# Nanobody variants against a bacterial acyl-CoA thioester hydrolase

The target is a bacterial acyl-CoA thioester hydrolase. The modelled site comprises a strand near its N terminus and neighbouring helices, strands and loops.

Target sequence: MSRLHEVSVEFEVPFHDVDILHIVWHGHYYKYMEYGRTALMRSRGLDVPDLQRLGYASLLVDSHCRYTYPLRYADRVRVDAWFVSVTPRLVVAYRIRNLNQDRCSARGQTILVTTDQEGRLLPETPDALLKYLV

Starting nanobody: EVQLVESGGGLVQPGRSLTLSCAASGFAIIDHRMGWYRQAPGKQRELVAAIDNLGTWYADSVKGRFTISRDNAKNSIYLQMNSLRPEDTALYYCAAIKAIGIFATYYWGQGTQVTVSS

This is the structural model for those sequences.
Amino acid sequence: MSRLHEVSVEFEVPFHDVDILHIVWHGHYYKYMEYGRTALMRSRGLDVPDLQRLGYASLLVDSHCRYTYPLRYADRVRVDAWFVSVTPRLVVAYRIRNLNQDRCSARGQTILVTTDQEGRLLPETPDALLKYLV
Amino acid sequence: EVQLVESGGGLVQPGRSLTLSCAASGFAIIDHRMGWYRQAPGKQRELVAAIDNLGTWYADSVKGRFTISRDNAKNSIYLQMNSLRPEDTALYYCAAIKAIGIFATYYWGQGTQVTVSS
């Protein structure tokens, strides 16, 4: 099945992301996934300011990352991000690729729920948002 | 919202030509680097040709046979593919690339299939 609305973000691993083992510390991969998710949401016209204007916000409720190949200082990284599902929750999947070694470095997923402006969790993605996602 | 729609793919015999088109909406292509990528079964997606305000770039495997062009008024890019070979068989994707600082963001189309066989 094709990846829904896939975007990719490419950058170079900065020195400050690297740990004593000379590889990117595992926690930074969540930051890299967020780079992809931000670009994905922007491509649909649903960046944070857009959600706020529509009366909503997104809250991350689950995330995971499986690590399979290291990223090192100055490696070129590509983060692919796409929707797996957009209702009742936003499920975004990621692939993080080491472009210097042509290897998959990690795969991950995040689940976000929609909230109203008062922070109340909505049981499903509102129709007002679904038109931007399908 | 950003959308890229490819067209023009099909089944052709070796040595023939095809023209691929990509219509963009939600952004102005003049502000982006635009490209054609392709992916054969079991292979990685690879850059074929790119165009921006500074010029064009071609992969060695297509240089002299393929030509990328753009029409800013129609917000579209094209790939003229001449002297097609069986190894050109792939799903061809239109891409828009926006660089901000050290980050490059890629927006992808759905792809159009090109099959070159007898």
């Amino acid at each position: 099945m094709s990846r829904l609305h896939e975007v990719s973000v490419e950058f170079e691993v900065p020195f400050h992301d690297v740990d004593i083992l000379h590889i990117v510390w595992h926690g930074h991969y969540y930051k890299y996934m967020e780079y992809g998710r931000t670009a994905l949401m922007r491509s649909r016209g649903l960046d944070v300011p857009d959600l706020q204007r529509l009366g909503y916000a997104s809250l991350l409720v689950d995330s995971h990352c499986r690590y399979t190949y290291p990223l090192r200082y100055a490696d070129r990284v590509r983060v692919d991000a796409w929707f797996v599902s957009v209702t009742p929750r936003l499920v975004v999947a990621y692939r993080i690729r080491n472009l210097n070694q042509d290897r998959c470095s990690a795969r991950g997923q995040t689940i976000l729920v929609t909230t109203d402006q008062e922070g109340r969790l909505l049981p499903e993605t509102p129709d007002a948002l679904l038109k931007y996602l399908v | 919202e950003v959308q890229l729609v490819e067209s023009g793919g099909g089944l052709v015999q070796p040595g023939r030509s095809l023209t691929l088109s990509c219509a963009a909406s939600g952004f102005a292509i003049i502000d982006h680097r635009m490209g054609w990528y392709r992916q054969a079964p079991g292979k990685q997606r690879e850059l074929v040709a790119a165009i921006d305000n500074l010029g064009t770039w071609y992969a060695d495997s297509v240089k002299g046979r393929f030509t990328i062009s753009r029409d800013n008024a129609k917000n579209s890019i094209y790939l003229q593919m001449n002297s097609l070979r069986p190894e050109d068989t792939a799903l061809y994707y239109c891409a828009a690339i926006k660089a901000i600082g050290i980050f490059a963001t890629y927006y992808w189309g759905q792809g159009t299939q090109v099959t070159v066989s007898s």

All structures and binding effects described here are computed, and none is measured. Residues are numbered sequentially along each chain, not by an antibody scheme. Each mutant is made from and compared with the template, the best design so far. Initially this is the starting nanobody, which has no reliable placement on the target.

## 1. Positions 102 and 106

With I to R at position 102 and Y to W at position 106, predicted binding is reduced. CDR3 gains a positive charge and a larger ring, but neither design docks convincingly, so contacts cannot explain the loss.

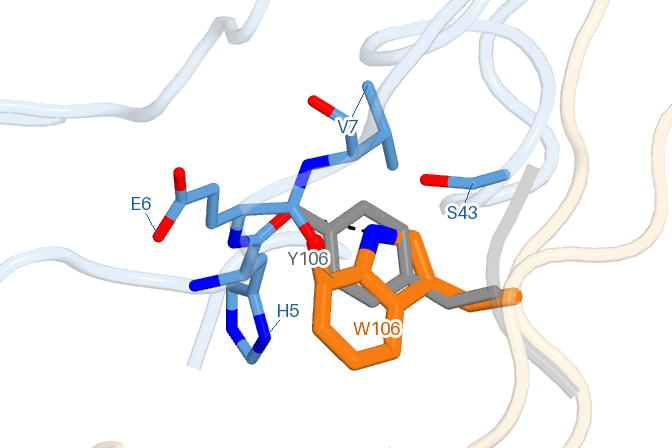
Y to W at position 106 near target H5, E6, V7 and S43, with the template overlaid on the mutant's pose (old side chain gray, new orange, target residues blue). Here and below, any dashes link polar atoms that lie close in one sampled model; the text counts only contacts that most of the models share.

## 2. Positions 104 and 106

The mutant carrying A to G at position 104 and Y to N at position 106 underperforms in silico. Its placement is uncertain, though either added flexibility or the lost aromatic surface could disadvantage CDR3.

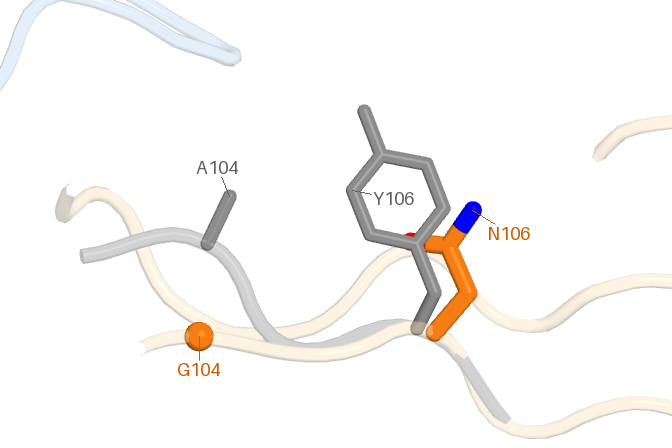
A to G at position 104 and Y to N at position 106, with the template overlaid on the mutant's pose.

## 3. Positions 30 and 103

For I to E at position 30 with F to Y at position 103, the predicted effect is negative. Both CDR1 and CDR3 become more polar, and no dependable structure shows which change matters.

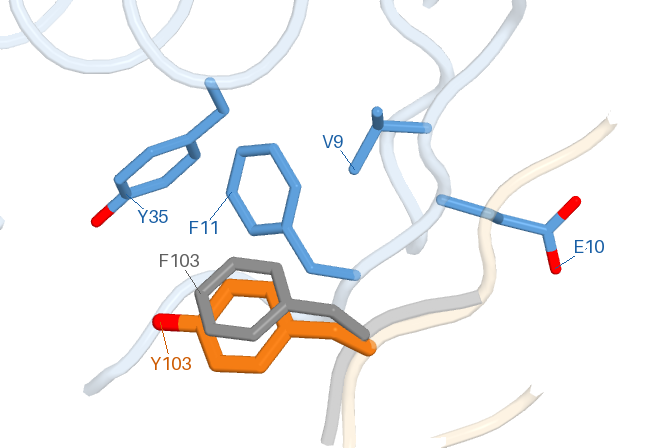
F to Y at position 103, beside target V9, E10, F11 and Y35.

## 4. Positions 104 and 106

Combining A to D at position 104 with Y to D at position 106 reduces predicted binding. Two nearby carboxylates are costly to bury, a possible cause that the unsettled pose cannot confirm.

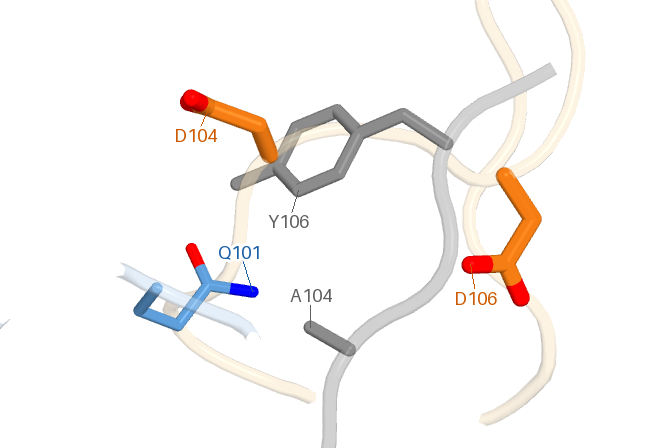
A to D at position 104 and Y to D at position 106 near target Q101, with the template overlaid on the mutant's pose.

## 5. Positions 102 and 106

After I to L at position 102 and Y to F at position 106, predicted binding is essentially unchanged. These conservative edits preserve an aliphatic chain and an aromatic ring. Docking remains uncertain, and neither edit is kept.

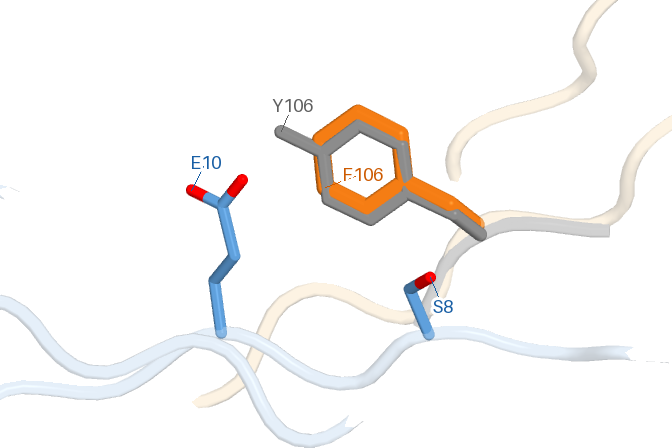
Y to F at position 106, beside target S8 and E10.

## 6. Positions 104 and 106

A mutant with A to W at position 104 and Y to K at position 106 is predicted to bind worse. It adds bulk and exchanges a ring for a flexible cation, without establishing a defined interface.

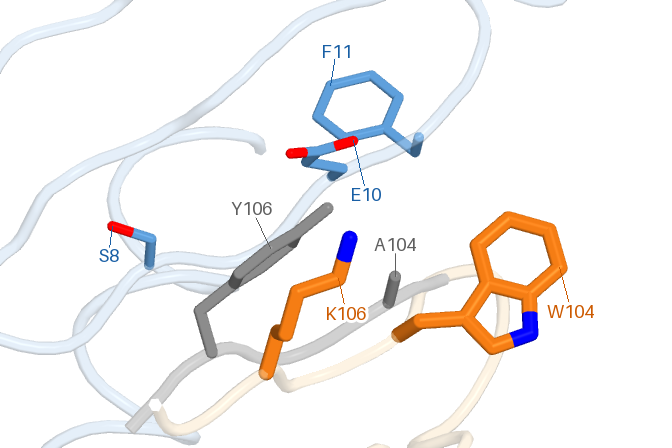
A to W at position 104 and Y to K at position 106, beside target S8, E10 and F11.

## 7. Positions 102 and 107

Pairing I to V at position 102 with Y to R at position 107 has a negative predicted effect. Both edits reduce the hydrophobic character of CDR3, but there are no trustworthy contacts to interpret.

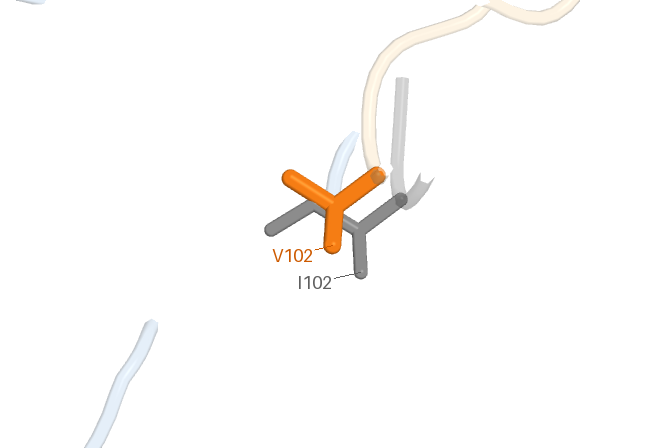
I to V at position 102, with no target residue near enough to draw.

## 8. Positions 103 and 106

With F to Y at position 103 and Y to W at position 106, the nanobody underperforms in silico. Its orientation is unresolved, though the result suggests that aromatic residues are not freely interchangeable in this loop.

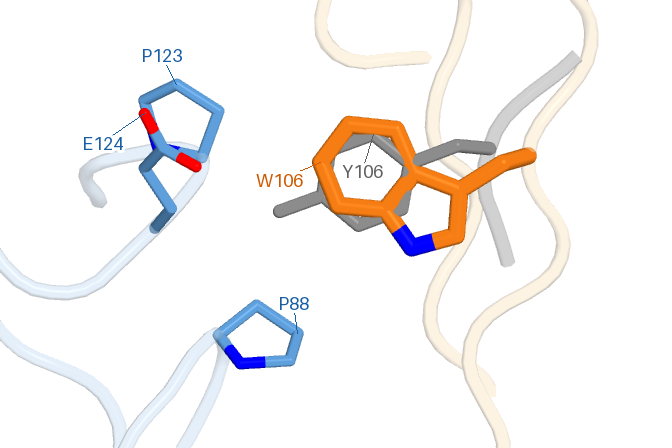
Y to W at position 106 near target P88, P123 and E124, with the template overlaid on the mutant's pose.

## 9. Positions 32 and 103

Introducing H to Y at position 32 and F to R at position 103 reduces predicted binding. CDR1 gains a phenol and CDR3 trades a hydrophobic ring for a charge, again without a credible pose. The starting nanobody remains the template.

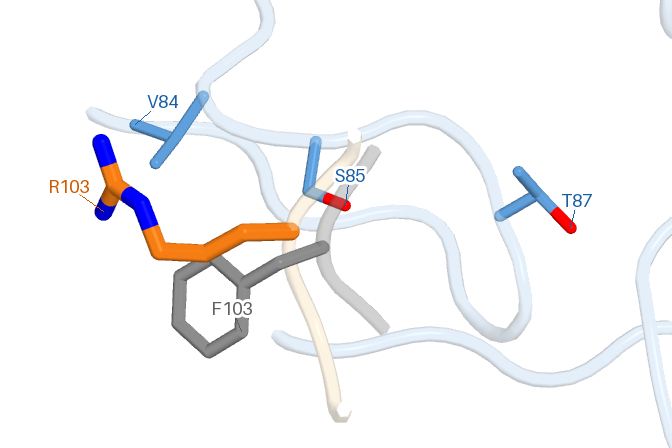
F to R at position 103 near target V84, S85 and T87, with the template overlaid on the mutant's pose.

## 10. Position 102

With I to R at position 102 alone, predicted binding is improved. The nanobody now adopts a defined pose, with R102 grazing target E10, F11, E12 and P14. Attraction to the glutamates may help orient CDR3, although direct contact is light. Mutant 1 also carries this arginine, which implicates W106 in that earlier loss. R102 enters the template.

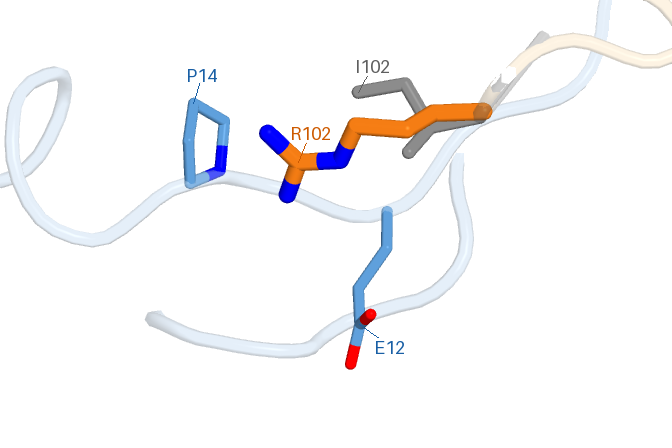
I to R at position 102, beside target E12 and P14.

## 11. Positions 103 and 107

For F to Y at position 103 with Y to F at position 107, the predicted effect is strongly negative. In the template, F103 rests against target V9, F11 and Y35, while Y107 lies against target V7 and S43. The mutant loses its defined pose. Adding a hydroxyl to the first, largely hydrophobic patch may be costly, but removing one at position 107 could also contribute.

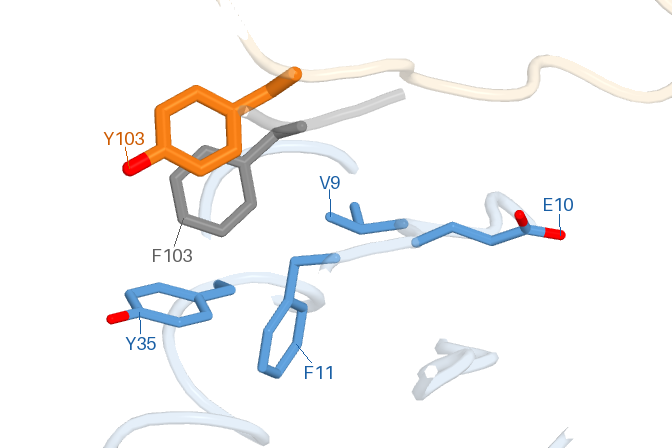
F to Y at position 103 near target V9, E10, F11 and Y35, with the mutant overlaid on the template's pose.

## 12. Positions 104 and 106

The mutant with A to M at position 104 and Y to L at position 106 is predicted to bind far worse. Template residues A104 and Y106 form main-chain hydrogen bonds with target E10 and S8, respectively, as paired strands do. Y106 also lies against both residues and hydrogen bonds to E10. Leucine lacks the ring and hydroxyl, which may explain why reliable docking disappears, although methionine's share is unknown.

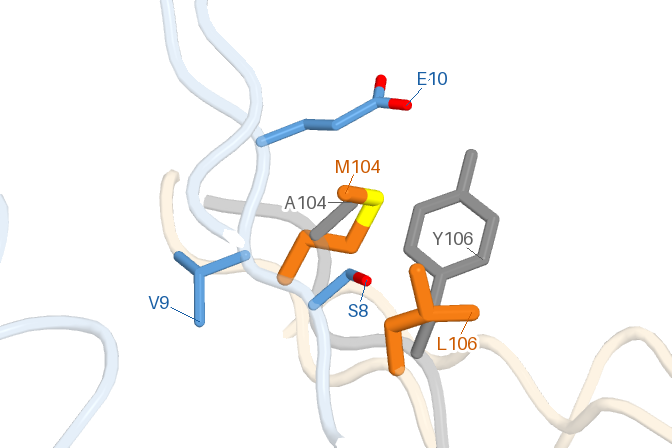
A to M at position 104 and Y to L at position 106 near target S8, V9 and E10, with the mutant overlaid on the template's pose.

## 13. Positions 57 and 104

With W to E at position 57 and A to I at position 104, predicted binding is greatly improved. Position 57, in CDR2, has no persistent target contact before or after, and I104 retains the main-chain bond to target E10. In the framework, W108 gains a main-chain bond with target E6, while Q44 loses its hydrogen bond to target D102.

Beta-branched isoleucine favors extended backbones and may stabilize the strand pairing, but its effect cannot be separated from that of E57. Both edits are carried forward.

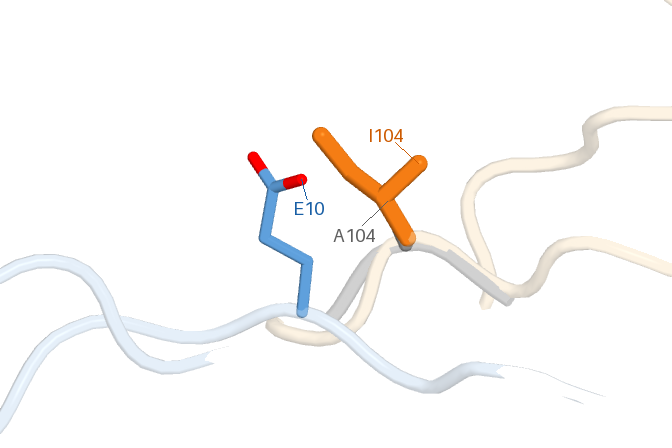
A to I at position 104, beside target E10.

## 14. Position 103

Changing F to W at position 103 reduces predicted binding. In this template F103 contacts target F11 and Y35. The indole also reaches target V9, and binder I104 gains packing against target E10, but binder R102 loses a hydrogen bond to target Y35. The added packing apparently does not compensate, and F103 stays.

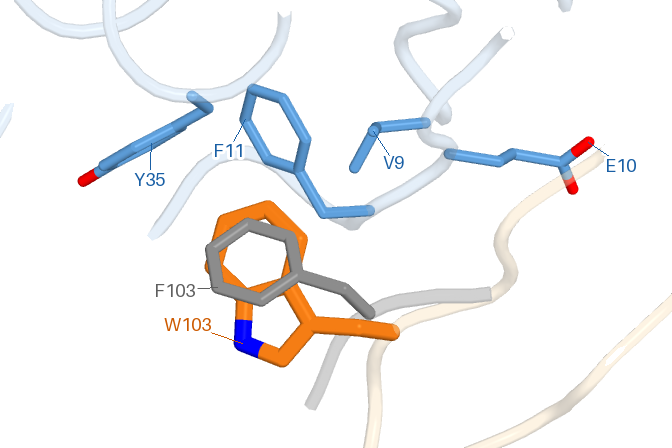
F to W at position 103, beside target V9, E10, F11 and Y35.

## 15. Positions 32 and 107

The mutant with H to Y at position 32 and Y to W at position 107 outperforms the template in silico. Neither residue at position 32 engages the target consistently. W107 keeps tyrosine's contact with target V7 but loses that with S43, so the contacts do not explain the gain. Both edits are retained.

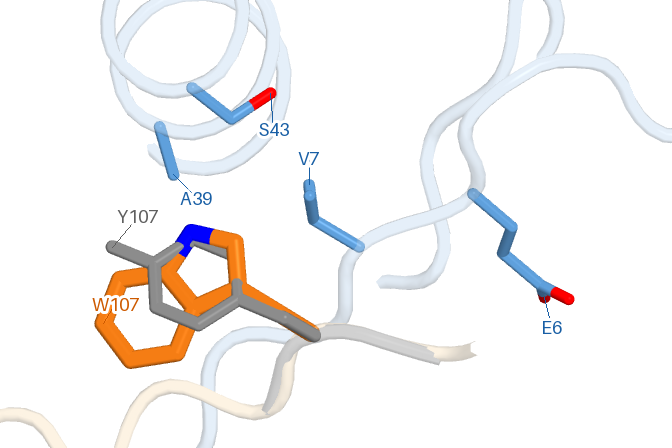
Y to W at position 107, beside target E6, V7, A39 and S43.

## Final design and interface preferences

Mutant 15 ranks highest and is predicted to bind far better than the starting nanobody. It carries Y32, E57, R102, I104 and W107, and its interface is confidently modelled.

Final sequence: EVQLVESGGGLVQPGRSLTLSCAASGFAIIDYRMGWYRQAPGKQRELVAAIDNLGTEYADSVKGRFTISRDNAKNSIYLQMNSLRPEDTALYYCAAIKAIGRFITYWWGQGTQVTVSS

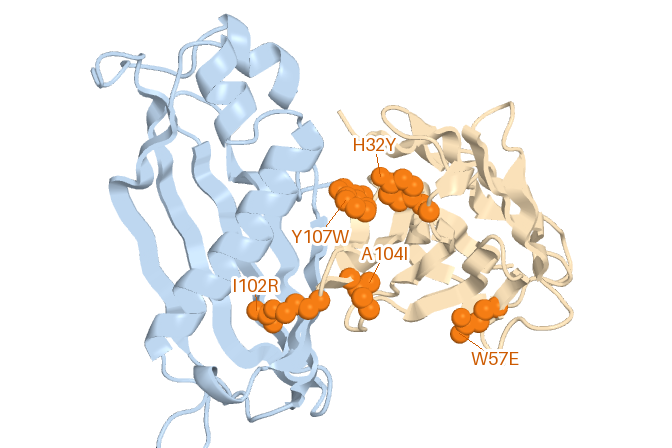
The final complex, with the target pale blue, the nanobody pale orange and side chains that differ from the start as orange spheres.

The predictions favor an extended binder segment in which I104, Y106 and W108 pair through the backbone with target E10, S8 and E6. Framework contacts flank it: binder E1 meets target R44 and Y132, V2 bonds to target S43, Q44 bonds to target R97, and R45 forms a salt bridge with target E6.

In CDR3, they favor arginine at 102 to hydrogen bond with target Y35, phenylalanine at 103 against target F11 and Y35, and tyrosine at 106 across target S8 and E10. Isoleucine at 104 and tryptophan at 107 are supported only alongside their partner edits. They disfavor tryptophan at 103 or 106 and, on evidence from paired edits alone, more polar residues at 103 and nonaromatic residues at 106 or 107.